Mutating a minibinder against a histidine kinase

The target is a histidine kinase from Rhodospirillales.

Target sequence: MRIADVLACKSGAVITIAPNAQVVTAISALAENNIGAVPVCGADEVMVGILSERDVVRELMTRGRSFLDLKINDVMTTNVFTCSPEDDTSYAMEVMQANRFRHIPVVENGRPIAMISTRDLMGAVLEETVEQRRTLAVAYEMMR

Starting binder: SLANQEEIAEVEKLIRDLRGYIRDMEAEVAASSKDTTRDKKIIKWAKRHVRSLEGEVVDIANQ

Every structure and change in binding described here is a computed prediction, and none has been measured.

Round 1. What happens when the binder's Leu14 goes to Phe and Asp59 to His? Leu14, in the first helix, rests on target Arg54, Val57 and Arg58, while Asp59, in the second, forms a salt bridge with target Arg119. Result: Predicted affinity is about the same, so the starting design remains the incumbent, the best so far. Phe14 keeps those contacts and adds target Met61, while His59 holds no partner. A gain and a loss may cancel.

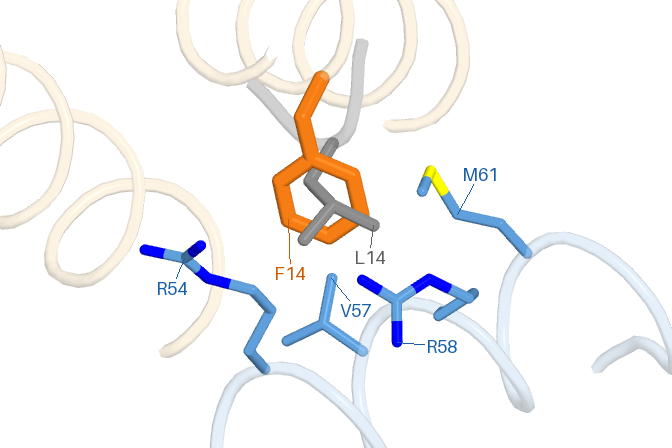
Leu14 to Phe, with the old side chain gray, the new one orange, and target Arg54, Val57, Arg58 and Met61 blue. Only one of the repeated predictions is pictured each time, with dashes for its possible hydrogen bonds; the text follows the consensus of the predictions, so the two can differ.

Round 2. How does Leu18 to Trp fare? This leucine in the binder's first helix lies against target Val57. Result: The mutation is expected to reduce affinity sharply and is dropped. Trp18 hydrogen-bonds to target Glu53 and touches Val57 and Leu60, but the binder shifts and its Glu6 and Glu7 lose their salt bridges. The large ring probably cannot fit without displacing the helix.

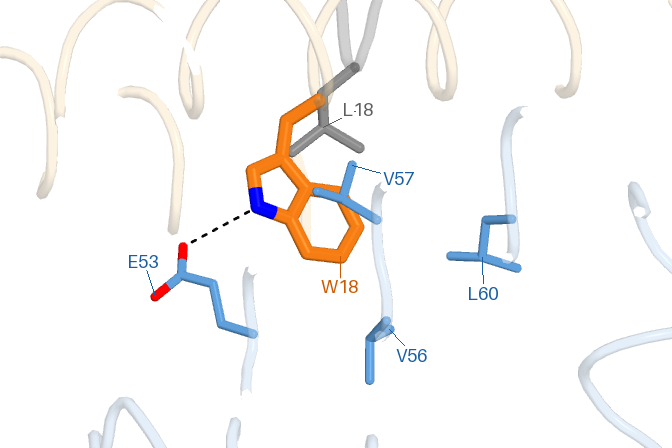
Leu18 to Trp, beside target Glu53, Val56, Val57 and Leu60.

Round 3. What comes of Ala46 to Leu with Gln63 to Glu? Ala46, in the binder's second helix, has no lasting contact, and Gln63, at the chain's end, only grazes target Arg102 and Thr118. Result: This is a better predicted binder and becomes the incumbent. Leu46 reaches target Val57 and Leu60, while Glu63 forms a salt bridge with target Arg102 and leans on Met122. Covering hydrophobic surface and pairing opposite charges could both help, though their shares cannot be separated here.

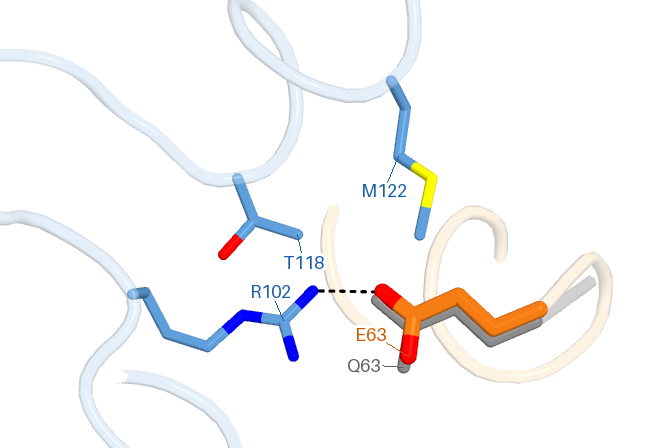
Gln63 to Glu, with target Arg102, Thr118 and Met122.

Round 4. What about Glu28 to Met, Arg38 to Leu and Glu56 to Arg? All three binder residues form salt bridges: first-helix Glu28 with target Arg65, second-helix Arg38 with Asp69, and second-helix Glu56 with Arg54 and Arg102. Arg38 also touches target Val24 and Leu68. Result: The trio is expected to reduce affinity and is set aside. Met28 merely brushes target Arg65, Leu38 keeps only Val24, and Arg56 finds no regular partner. The lost charge pairs are a likely cause, perhaps along with placing a positive charge near target arginines.

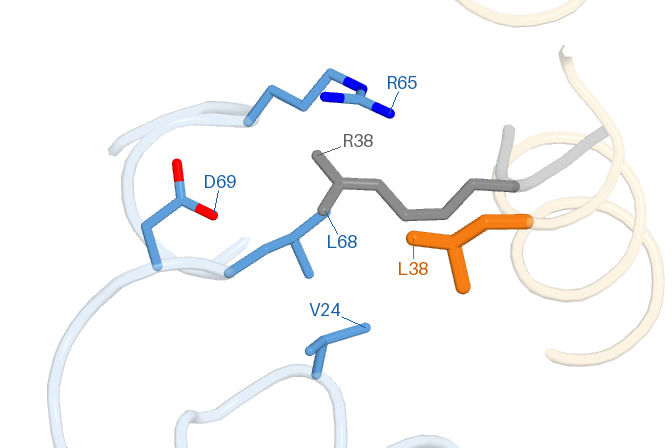
Arg38 to Leu, near target Val24, Arg65, Leu68 and Asp69.

Round 5. How do Leu14 to Ile and Arg38 to His play out? Binder Leu14 now lies on target Arg54 and Arg58, and Arg38 pairs with target Asp69 while touching Val24 and Leu68. Result: They make a poorer predicted binder, so the incumbent stays. Ile14 loses steady contact, and His38 retains only target Val24. Isoleucine's branching may fit less well, and the shorter, mostly neutral histidine seems a poor partner for aspartate. Either mutation could be responsible.

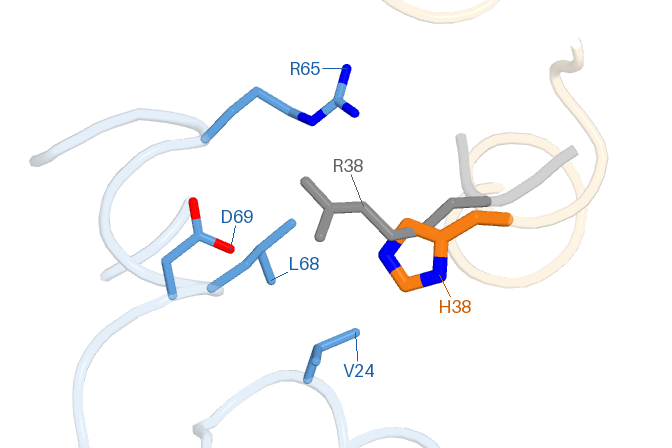
Arg38 to His, near target Val24, Arg65, Leu68 and Asp69.

Round 6. What follows from Tyr21 to Phe, Thr37 to Ser and His49 to Ile? In the binder's first helix, Tyr21 sits on target Leu60 and Met61. In the second, Thr37 has no regular contact, while His49 hydrogen-bonds to target Glu53 and touches Val57. Result: The set is expected to enhance affinity, and all three are carried forward. Phe21 adds target Arg65 to the ring's contacts, Ile49 lies against target Ala31 and Glu53, and Ser37 stays uninvolved. Less polar side chains may suit this largely hydrophobic stretch, but no single mutation can take the credit.

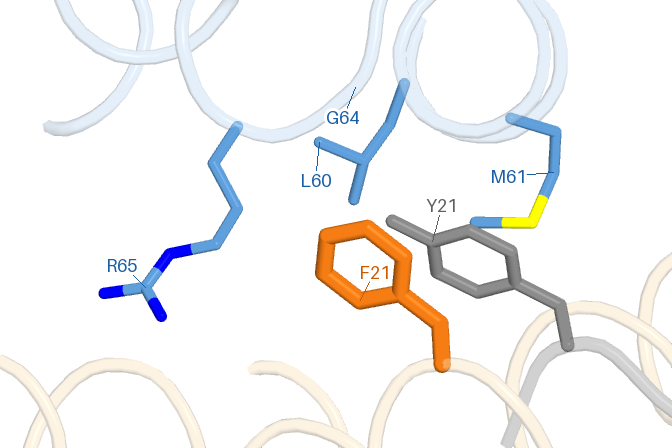
Tyr21 to Phe, with target Leu60, Met61, Gly64 and Arg65.

Round 7. What do Glu10 to Tyr and Glu63 to Lys do? Binder Glu10, in the first helix, pairs with target Arg100, and Glu63 pairs with target Arg102 and touches Met122. Result: The design is a far poorer predicted binder and is discarded. Tyr10 hydrogen-bonds to target Arg58, Lys63 has no stable contact, and the binder moves, its Glu7 losing both salt bridges. Removing two acids and adding a base probably spoils the match with this arginine-rich region.

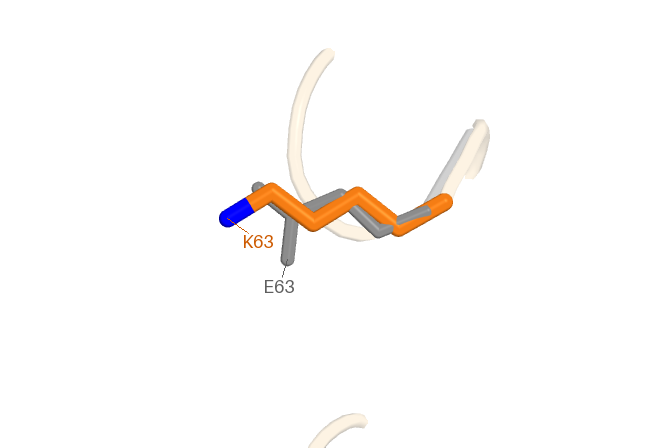
Glu63 to Lys, with the old binder overlaid on the new pose and no target residue near enough to draw.

Round 8. What is the effect of Glu63 to Tyr alone? The binder's terminal glutamate contacts target Arg102 and Met122. Result: The swap is expected to reduce affinity, and Glu63 stays. Tyr63 only skims target Met122, and the salt bridge is gone. With no other mutation involved, this suggests that an aromatic ring cannot stand in for the charge pair.

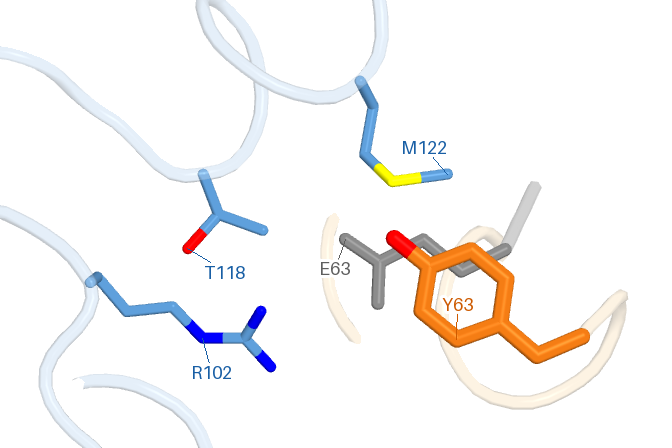
Glu63 to Tyr, with target Arg102, Thr118 and Met122.

Round 9. How does the binder respond to Arg48 to Lys, Asp59 to Glu and Glu63 to Gln? Its Arg48, in the second helix, rests on target Ala31, while its Asp59 and Glu63 pair with target Arg119 and Arg102, respectively. Result: A poorer predicted binder emerges, and nothing is kept. Lys48 hydrogen-bonds to target Asn34 and Glu59 preserves the bridge to Arg119, but Gln63 loses its hold. Glutamine has about the size of glutamate without the charge, which makes it the likeliest culprit.

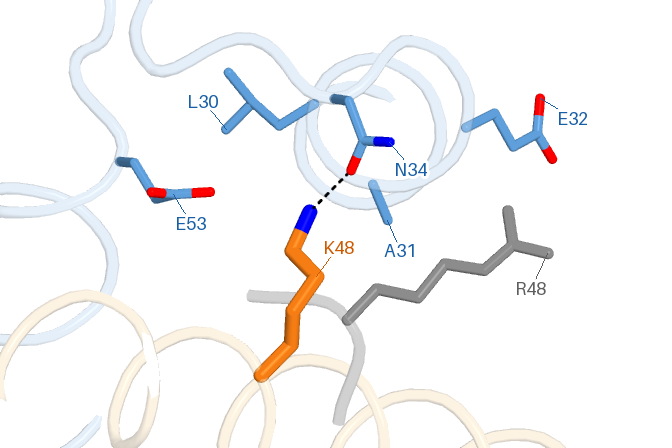
Arg48 to Lys, among target Leu30, Ala31, Glu32, Asn34 and Glu53.

Round 10. What if Asp17 goes to Pro, Asp59 to Glu and Glu63 to Phe? Binder Asp17, midway along the first helix, touches target Met61, and the other two bridge to target Arg119 and Arg102. Result: The combination is expected to reduce affinity greatly, leaving the incumbent in place. Pro17 and Glu59 scarcely reach their partners, and Phe63 makes no lasting contact. Proline may distort the helix, on top of the lost charge pairs.

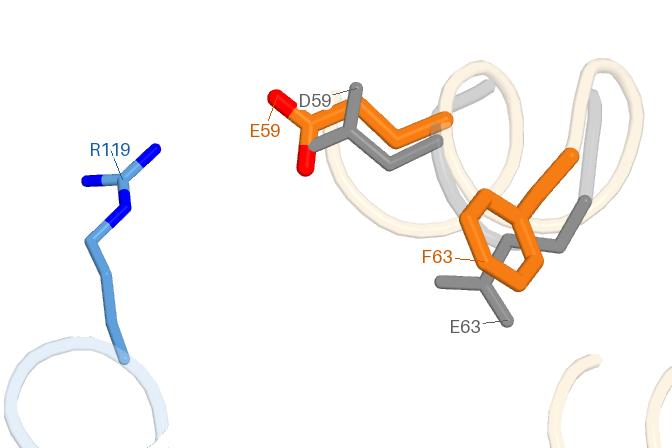
Glu63 to Phe and Asp59 to Glu, with target Arg119 and the old binder overlaid on the new pose.

Round 11. How does Glu63 to Asp compare? The binder residue that contacts target Arg102 and Met122 keeps its charge and becomes one carbon shorter. Result: This variant is a poorer predicted binder and is not kept. Asp63 engages neither residue consistently, and the binder changes position. Reach apparently matters here as well as charge.

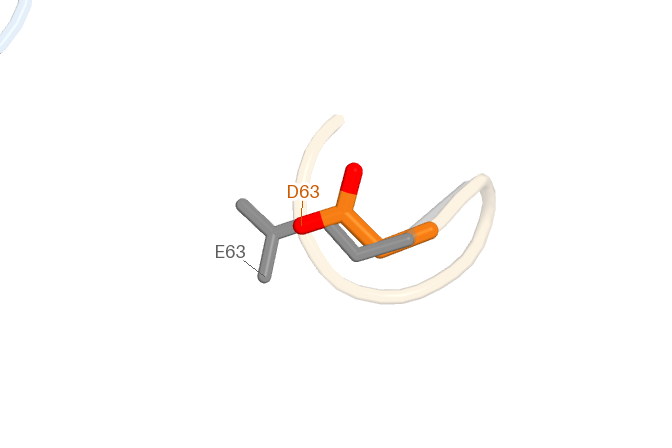
Glu63 to Asp, with the old binder superimposed on the new pose and no target residue close enough to show.

Round 12. What does Glu28 to Asp do? This glutamate, late in the binder's first helix, forms a salt bridge with target Arg65. Result: Expected affinity is essentially unchanged, so the incumbent keeps Glu28. Asp28 maintains the bridge and also lies against the arginine. This partner seems close enough for either acid to reach.

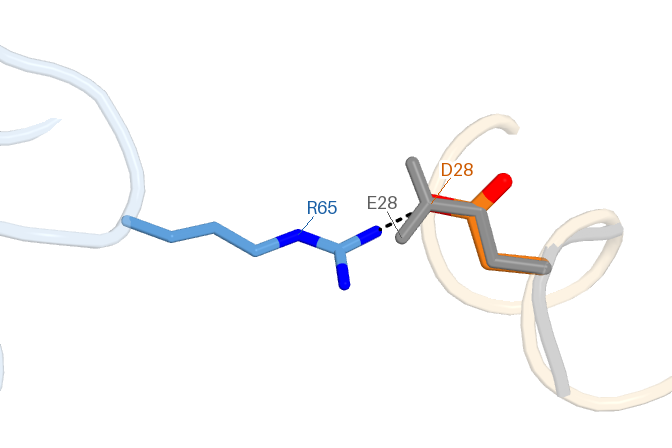
Glu28 to Asp, beside target Arg65.

Round 13. What happens with Asp17 to Val? The aspartate, in the binder's first helix, rests against target Met61. Result: The mutant is a much poorer predicted binder and is rejected. Val17 still touches Met61, yet the binder shifts and its Glu7 loses salt bridges to target Arg54 and Arg102. The local contacts do not explain so large an effect.

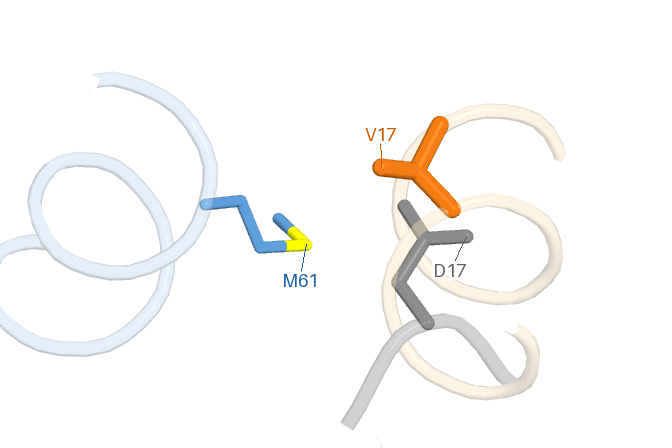
Asp17 to Val, beside target Met61.

Round 14. How does Trp45 to Asp turn out? In the incumbent, this second-helix tryptophan covers target Val24, Ser28 and Ala31 and hydrogen-bonds to Glu32. Result: The mutation is expected to enhance affinity, giving a new incumbent. Asp45 hydrogen-bonds to target Ser28 and touches Ala31, despite the like charge of target Glu32 nearby. Binder Phe21 gains target Gly64 and Leu68, and binder Arg38 hydrogen-bonds to the backbone of Leu68. Removing the bulky ring may let the rest of the interface settle more snugly.

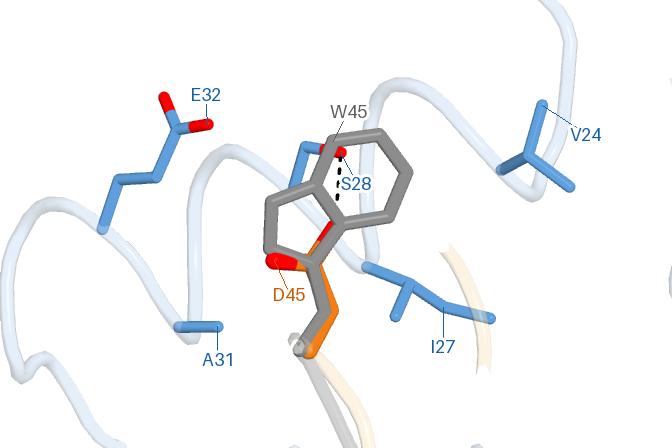
Trp45 to Asp, with target Val24, Ile27, Ser28, Ala31 and Glu32.

Round 15. What about Glu6 to Asp, Asp45 to Trp and Leu46 to Ile? Binder Glu6, early in the first helix, just brushes target Arg100. Asp45 contacts target Ser28 and Ala31, and Leu46 now sits on target Ile27 and Leu60. Result: Together they are expected to reduce affinity steeply, and the incumbent stands. Asp6 has no regular contact, Trp45 lodges among target Ile27, Ala31, Glu53, Val56 and Val57, and Ile46 touches only Val57. The binder is displaced, plausibly by the returning ring, though the other mutations may contribute.

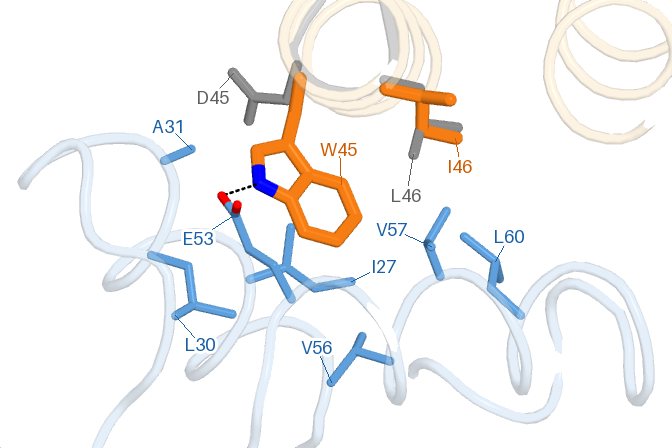
Asp45 to Trp and Leu46 to Ile, with the old binder overlaid on the new pose, near target Ile27, Ala31, Glu53, Val57 and Leu60.

Round 16. What does Arg48 to Lys do by itself? The binder's arginine lies against target Ala31. Result: Predicted affinity holds about level, and Arg48 is retained. Lys48 makes the same contact, probably because either long side chain can lay its carbon stem against alanine. This supports the idea that the loss in round 9 arises elsewhere.

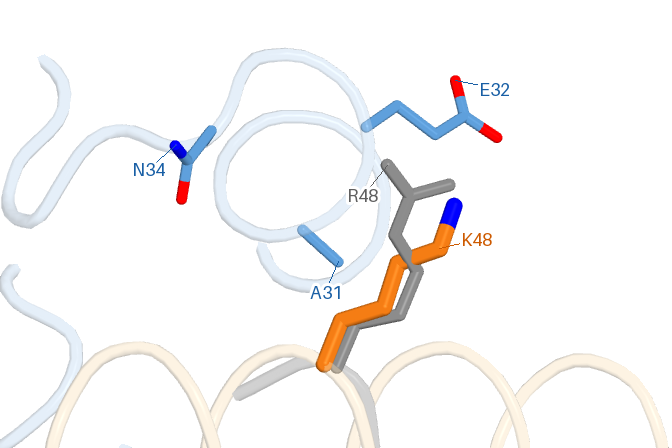
Arg48 to Lys, with target Ala31, Glu32 and Asn34.

The best design overall comes from round 14 and is a far better predicted binder than the start, with a confidently modelled interface. It carries Tyr21 to Phe, Thr37 to Ser, Trp45 to Asp, Ala46 to Leu, His49 to Ile and Gln63 to Glu.

Final binder: SLANQEEIAEVEKLIRDLRGFIRDMEAEVAASSKDTSRDKKIIKDLKRIVRSLEGEVVDIANE

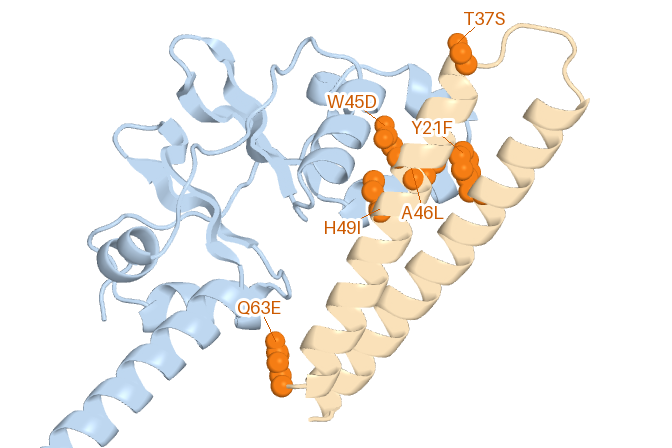
The final complex, with the target pale blue, the binder pale orange, and side chains that differ from the start as orange spheres.

The predictions favor a hydrophobic center flanked by matched charges. Binder Leu14, Leu18, Phe21, Ile42 and Leu46 cover a target patch formed by Val24, Ile27, Val57, Leu60, Met61 and Leu68. Beside it, binder position 45 does better with a small aspartate bonded to target Ser28 than with tryptophan.

Toward the ends, the models favor acids facing the target's arginines: binder Glu7 and Glu56 at Arg54, Asp59 at Arg119, and either Glu or Asp at position 28 for Arg65. Binder Arg38 supplies the opposite charge for target Asp69. The clearest preference is glutamate at binder position 63, which has both the charge and the length to pair with target Arg102.

On the binder, the predictions argue against tryptophan at position 18, valine and probably proline at position 17, replacing Glu63, and giving up several salt bridges at once.